Reading the Interface Between a Minibinder and Ribosomal Protein eL8

The surface this binder covers on eL8, an archaeal protein of the large ribosomal subunit, is made of short stretches of helix and neighbouring loops, with both polar and hydrophobic side chains exposed. The binder, 86 residues long, lays two helices across it. Every structure and binding outcome described here is a computed prediction, with no measurement behind it.

Target sequence: MPSYVKFDVSEDLEDQTFEAVETARATGELRIGTNEVTKAVERRNAELVVIAEDVEPPEIVMHLPAICEEKDIPFTFVGKKDDLGRACGIDVYAASVAISEAGDAEDMIEEITDKVKTLKTTE

Starting binder: PSEEFRRETYEILKVAYKKAKKKARQVIAAFAELVELIRRGASEEEIERQKRLYLRLIDEYEFYAMLEQILRKAGDLEDVNLDGED

Modelled complex:
Amino acid sequence: MPSYVKFDVSEDLEDQTFEAVETARATGELRIGTNEVTKAVERRNAELVVIAEDVEPPEIVMHLPAICEEKDIPFTFVGKKDDLGRACGIDVYAASVAISEAGDAEDMIEEITDKVKTLKTTE
Amino acid sequence: PSEEFRRETYEILKVAYKKAKKKARQVIAAFAELVELIRRGASEEEIERQKRLYLRLIDEYEFYAMLEQILRKAGDLEDVNLDGED
């Protein structure tokens, strides 16, 4: 796992995360791209942050877990930035995305948030 | 795509690749400096200035990396290895 990947995400959790992103794209609001995600987190205008695990160099996204923890914003991971870009509805990769308005994804985000909280405390 | 288009696209791809590699090095350096400024308790103004530089370099890197991806798809060059190009 890259140094910025803080916990291991199951295939099921990854699939739930892609569905939440797609639903928020359709019915809510996304902030796409690392600069937009960073601004959304700093302004506490993010309900969930999604970070790709295959970002090179990792310094592109390395600050995100720390600022999300500081702002008490849940974050999770997906395996590939190309897949994240597709979930966002764009023809190029996305290294990270923030769901700023859940829309119909509210319950999905709550469930994802609970699951990642458990992963952080796995003992 | 035609052979001529692939050849022309390949030349542009080489430029985008080299620029992306340079920006990646700049992002790495800018992040390291940001971490150092925070560690030594630099002024809020200095830290904010370095953060803006770091984020700007990320944008520039992502632009060239995205351009690289677009060119690879358009020229049917997705499997081309550019490591070692000068």
């Amino acid at each position: 796992m890259p140094s910025y990947v803080k916990f291991d995400v199951s295939e099921d959790l990854e699939d739930q995360t892609f569905e939440a992103v797609e639903t928020a794209r359709a019915t809510g609001e996304l902030r796409i791209g690392t600069n937009e995600v960073t601004k959304a987190v700093e302004r506490r205008n993010a309900e969930l942050v999604v970070i790709a695990e295959d970002v090179e160099p990792p310094e592109i996204v390395m600050h995100l877990p720390a600022i999300c923890e500081e702002k008490d914003i849940p974050f999770t991971f997906v395996g590939k930035k190309d897949d994240l870009g597709r979930a966002c509805g764009i023809d190029v990769y996305a290294a990270s995305v923030a769901i700023s308005e859940a829309g119909d994804a509210e319950d999905m985000i709550e469930e994802i948030t609970d699951k990642v909280k458990t992963l952080k405390t796995t003992e | 795509p035609s052979e001529e288009f692939r050849r022309e696209t390949y030349e542009i791809l080489k430029v985008a690749y080299k620029k992306a590699k340079k920006k990646a090095r700049q992002v790495i350096a800018a992040f390291a400096e940001l971490v150092e400024l925070i560690r030594r308790g630099a002024s809020e103004e200095e830290i904010e200035r370095q953060k803006r530089l770091y984020l700007r370099l990320i944008d520039e890197y992502e632009f060239y990396a995205m351009l690289e991806q677009i060119l690879r798809k358009a020229g049917d060059l997705e499997d081309v290895n550019l490591d070692g190009e000068d």

The binder's first helix meets target P57, E59, I60 and M62. Its second runs from target E42 and H63, past T34 and N35, to the loop bearing D91, V92 and Y93. Each variant changes the best binder so far, called the incumbent, and is compared with it.

1. With Y54R/Y61H, how does the binder compare with the incumbent? It is predicted to bind far worse. On the second helix, R54 keeps the tyrosine's hydrogen bonds to target H63 and the E59 backbone. H61 still touches target I60 but loses the hydrogen bond to the E56 backbone, and binder V27 loses contact with I60. This variant alone cannot divide the blame between the changes.

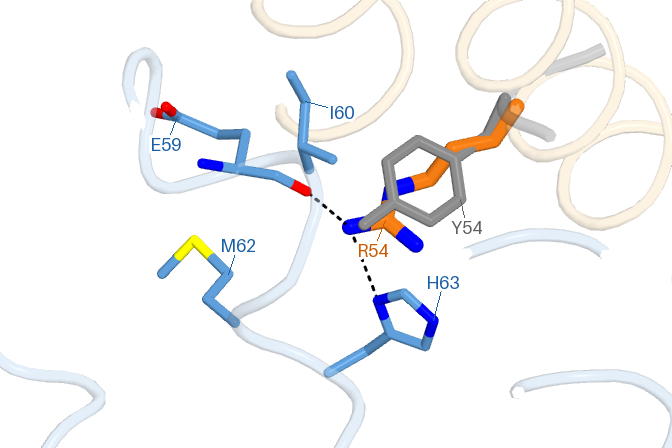
Y54R near target E59, I60, M62 and H63, with the old side chain gray, the new one orange and target residues blue. Each close-up shows one of several predicted models, with close polar atoms joined by dashes; the discussion ignores those that don't recur across predictions.

2. How would I28R change the interaction? The prediction is that it would weaken it. On the first helix, the arginine rests against target P57 and E59 as the isoleucine did, and adds a salt bridge to E59. An exposed charge pair may be too little compensation for losing a compact hydrophobic side chain.

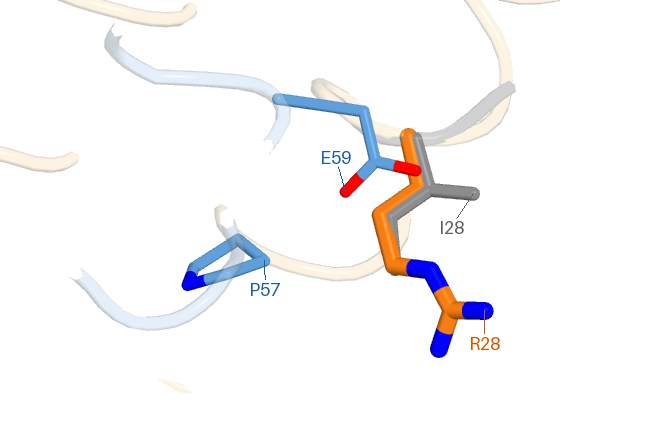
I28R with target P57 and E59.

3. True or false: Y61K would boost affinity? False; predicted affinity falls sharply. The lysine retains both the hydrogen bond to the target's E56 backbone and the contact with I60, so the contacts do not explain the drop. The broad, rigid tyrosine ring may cover this patch in a way that a flexible chain cannot.

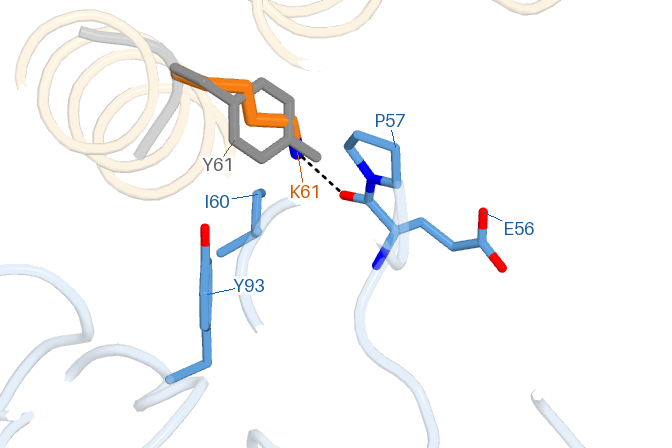
Y61K with target E56, P57, I60 and Y93.

4. Briefly, what does A24P/Y54N do to binding? It greatly impairs it in the model. Binder A24 lay against target P57, and Y54 engaged E59 and H63, but now the binder cannot be placed reliably at all. Proline can disrupt a helix and asparagine has less reach than tyrosine, so either change could be responsible.

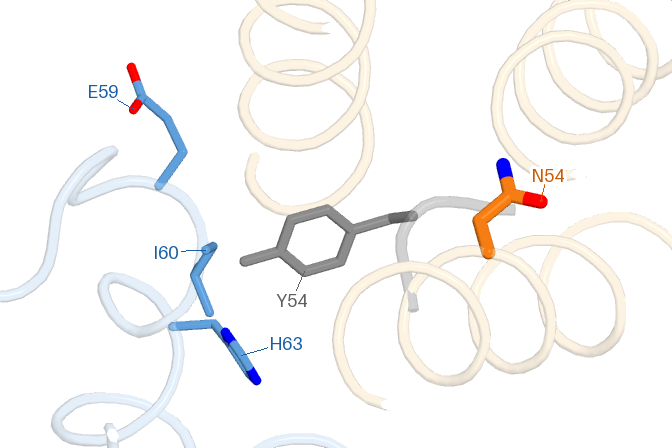
Y54N with target E59, I60 and H63.

5. If only improved binding earns a variant a place, does I70L qualify? It does; predicted binding goes up. Both side chains sit against target V92, and binder M66 now also touches Y93. Leucine suits a helix better than isoleucine and may fit this hydrophobic spot more comfortably. I70L is carried forward.

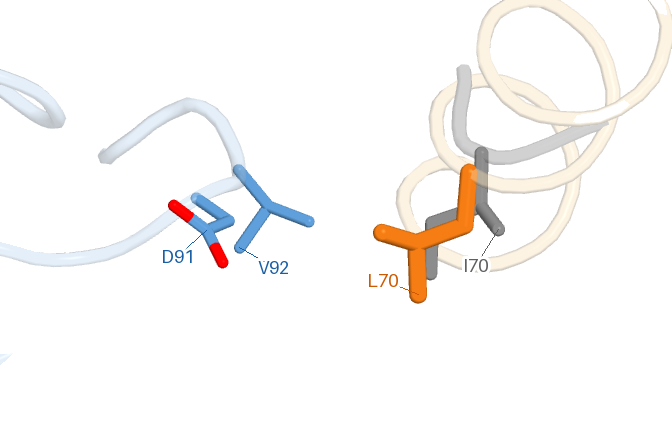
I70L with target D91 and V92.

6. After K51Y, where does the binder stand against the incumbent? It is expected to bind better. Near the other end of the second helix, a salt bridge to target E42 becomes a hydrogen bond. Binder L55 gains contact with target H63, while M66 loses Y93 and Q69 loses a hydrogen bond to D82. The ring may fill this edge of the interface better than lysine does. K51Y joins the incumbent.

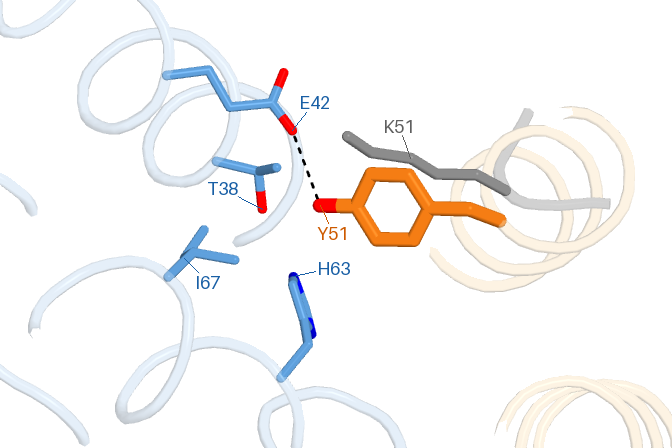
K51Y with target T38, E42, H63 and I67.

7. What effect would Y51F have on the interaction? Likely none, by prediction. Without the hydroxyl, the hydrogen bond to target E42 goes, and the ring settles against T38 and H63. The binder's M66 and Q69 regain their contacts with target Y93 and D82. This suggests that the ring at 51 matters more than the bond to E42. The incumbent keeps Y51.

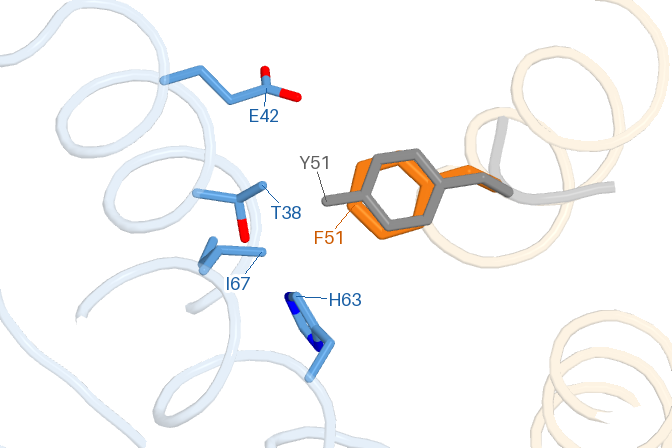
Y51F with target T38, E42, H63 and I67.

8. Is it true that A65S/M66Q would raise affinity? It is; modelled affinity goes up. S65 keeps the alanine's contact with target Y93 and adds a hydrogen bond to it. Q66 touches V92 as methionine did, but also lies against Y93 and hydrogen bonds to its backbone. Binder E62 gains contact with target I60, and Q69 bonds to D82 again. The loop's polar groups seem better satisfied, though neither change can take sole credit. Both are kept.

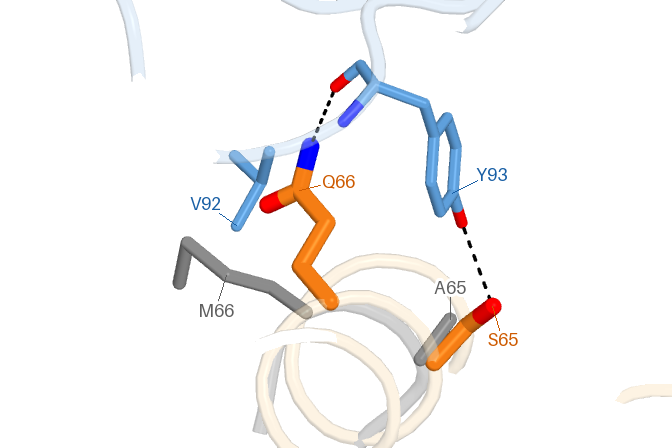
A65S/M66Q with target V92 and Y93.

9. How does K22A affect binding? Negligibly, according to the prediction. Neither lysine nor alanine at this first-helix position makes a lasting contact with the target, so there is little to gain or lose. The incumbent stands.

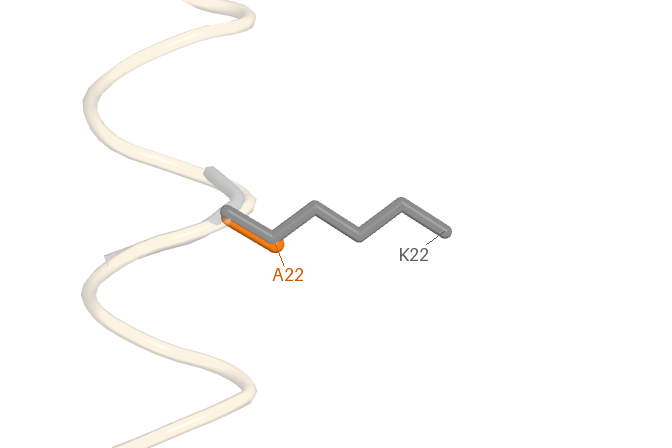
K22A, with no target residue near enough to draw.

10. On a budget that covers only improvements, is Q66D worth making? No; computed binding goes down. The aspartate still touches target V92 but loses both the contact with Y93 and the hydrogen bond to its backbone. Binder S65 also lets go of Y93, and E62 of I60. A short, charged side chain probably sits poorly beside these largely hydrophobic residues.

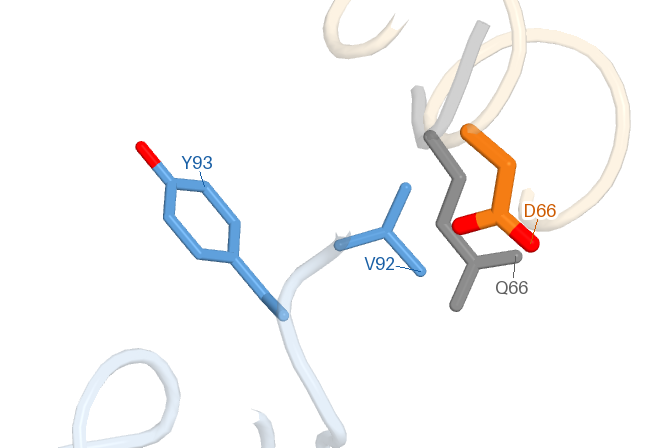
Q66D with target V92 and Y93.

11. How does E62H measure up to the incumbent? Its predicted binding is worse. The glutamate, midway along the second helix, nestles against target T34 and I60 and hydrogen bonds to both the side chain and backbone of T34. Histidine keeps I60 and the side-chain bond and adds a bond to Y93, but gives up the backbone bond and close fit at T34. A carboxylate probably suits this site better, since backbone amides near the start of a helix welcome negative charge.

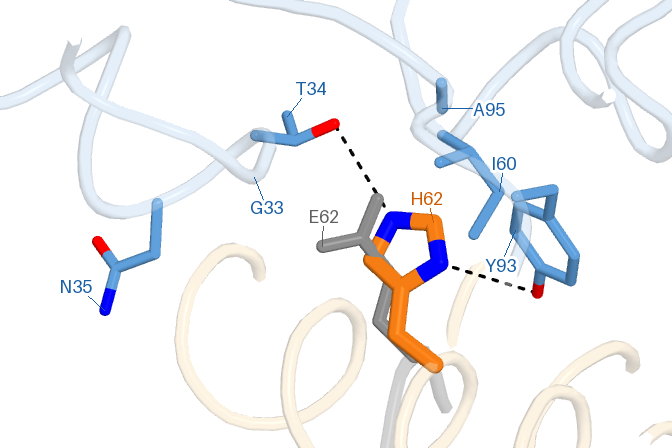
E62H with target G33, T34, N35, I60, Y93 and A95.

12. Which way would L55T/S65Q move the interaction? It would weaken it, the model suggests. L55 lies against target T38 and H63, whereas the smaller threonine only grazes N35 and T38, although binder Y51 now reaches H63. Q65 still touches target Y93 without the serine's hydrogen bond, and binder Q66 loses its hold on Y93. Either disturbed patch could account for the decline.

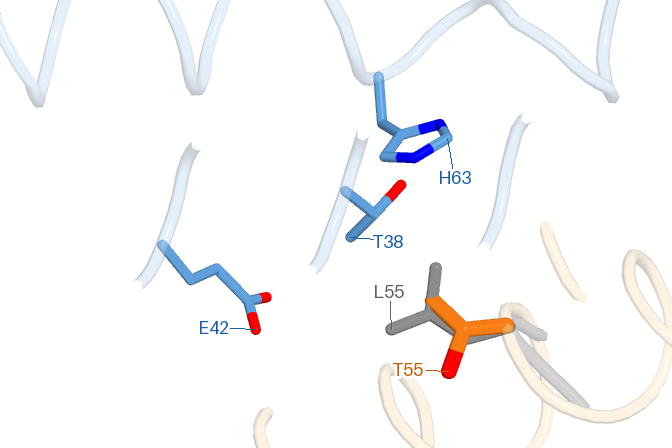
L55T with target T38, E42 and H63.

13. True or false: affinity would rise with I58V/Y61K? False; it is predicted to drop steeply. Binder I58 rested on target T34 and I60, while Y61 covered P57 and I60 and bonded to the E56 backbone. Neither replacement keeps a stable contact, and binder E62 fits less closely against T34. Y61K was already very costly alone, so the valine's share is unknown.

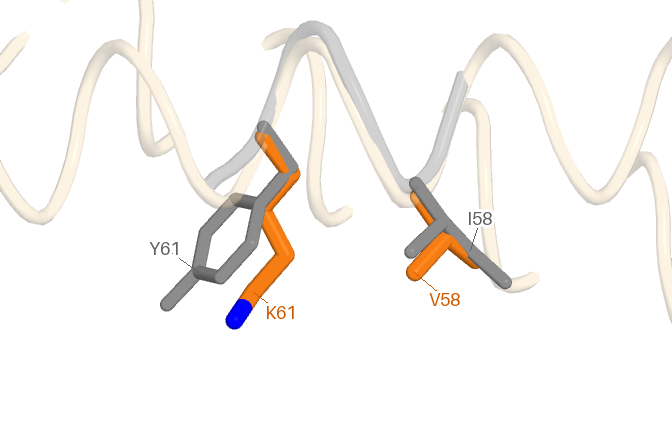
I58V/Y61K with the old binder laid onto the new pose, and no target residue near enough to draw.

14. In short, what does D59L/Q66F mean for binding? No clear effect is predicted. L59 touches target N35 as the aspartate did. F66 keeps V92 but loses Y93, and binder Y61, E62 and S65 also shed some packing. New contacts may compensate, including a salt bridge from binder R52 to target E42 and a hydrogen bond from binder E62 to the N35 backbone. The two changes could be masking each other, and neither is kept.

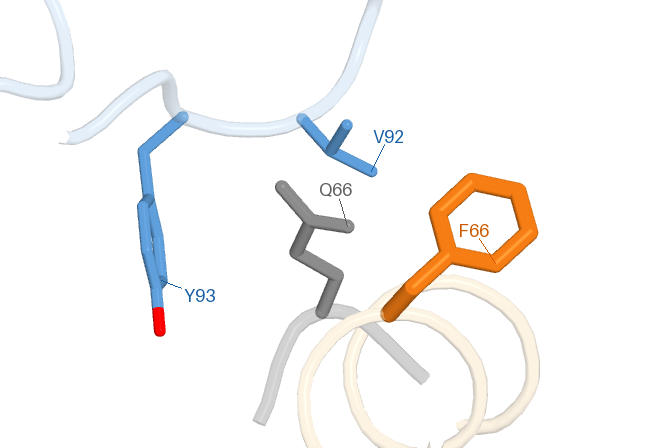
Q66F with target V92 and Y93.

15. If a variant must improve binding to be chosen, does Y54I make the cut? It does not; expected binding declines. The tyrosine lies against target H63 and hydrogen bonds to it and to the E59 backbone. Isoleucine, shorter and without a polar tip, holds on to neither. Binder R52 gains a salt bridge to target E42, apparently too little to make up the loss.

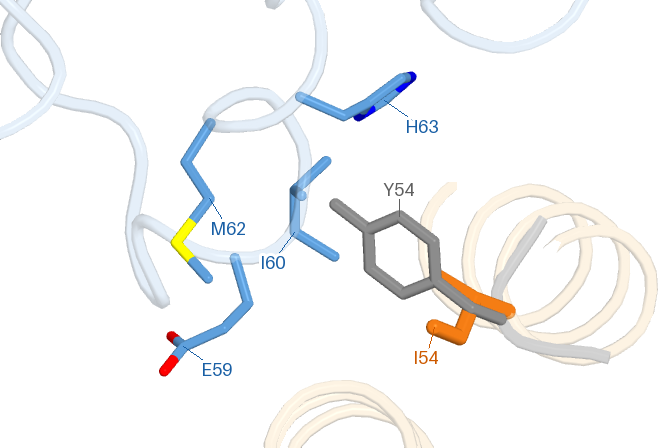
Y54I with target E59, I60, M62 and H63.

16. Following K73H, how does the binder compare with the incumbent? It is predicted to bind comparably. The lysine hydrogen bonds to the backbone of target D91, while histidine makes no persistent contact. This bond at the rim of the interface seems to contribute little. K73 stays.

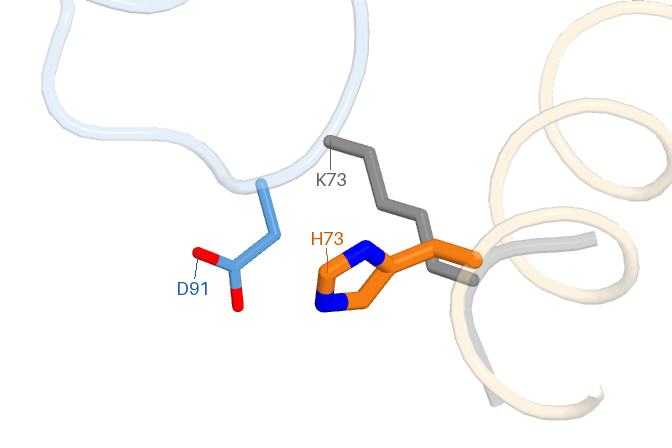
K73H with target D91.

17. How would Q69I alter the interaction? It probably would not, as modelled. Isoleucine still leans on target V92 and Y93 but cannot make the glutamine's hydrogen bonds to D82 and the Y93 backbone. Binder R52 pairs with target E42, and binder E62 loses I60. Hydrophobic coverage of the loop may offset the lost bonds. Q69 stays.

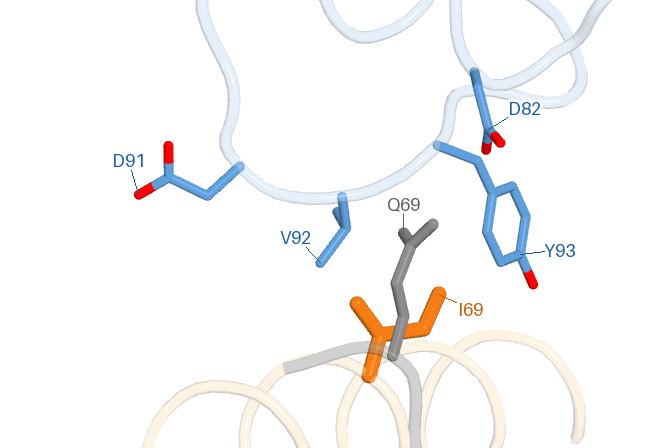
Q69I with target D82, D91, V92 and Y93.

18. True or false: Y54R/K73H would boost affinity? False; computed affinity goes down. H73 again drops the bond to target D91, but that was harmless alone, which points to Y54R. Arginine reproduces the tyrosine's contacts with target E59 and H63, although binder L55 loses H63. The ring's shape therefore appears to matter beyond its hydrogen bonds.

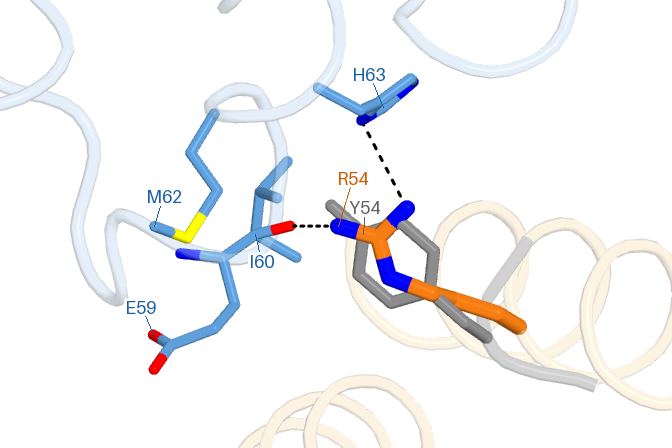
Y54R with target E59, I60, M62 and H63.

The best design overall is the incumbent established by variant 8, carrying K51Y/A65S/M66Q/I70L. It is predicted to bind far better than the starting binder, with a confidently modelled interface.

Final binder: PSEEFRRETYEILKVAYKKAKKKARQVIAAFAELVELIRRGASEEEIERQYRLYLRLIDEYEFYSQLEQLLRKAGDLEDVNLDGED

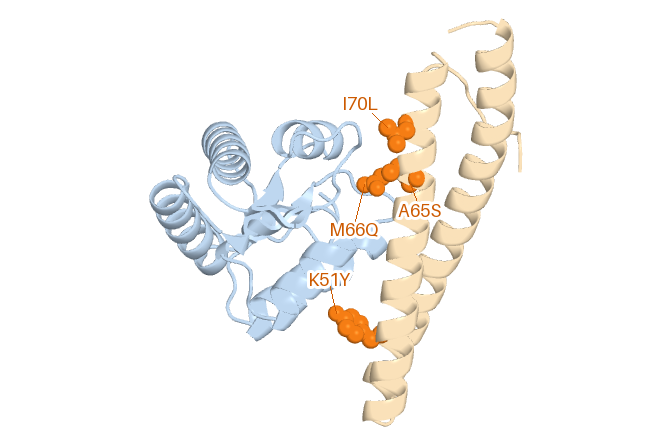
The whole final complex, with the target pale blue, the binder pale orange and side chains that differ from the start as orange spheres.

The predictions favor a core of two binder tyrosines: Y61 over target E56, P57 and I60, and Y54 against E59 and H63. Every variant replacing either fares worse, even when the same contacts survive. Around them, they favor isoleucine over arginine at 28, glutamate at 62 for target T34, and an aromatic ring at 51, where tyrosine and phenylalanine serve about equally. Binder L55 and I58 are sensible to retain, though neither is tested alone.

At the target's V92 and Y93 loop, the predictions favor leucine at 70 and the pairing of serine at 65 with glutamine at 66. Position 69 accepts glutamine or isoleucine, and 22 and 73 tolerate the changes tried. They argue against aspartate at 66, histidine at 62, and trading well-fitted aromatic or hydrophobic side chains for long charged ones. Proline at 24 remains suspect, though its effect is not isolated.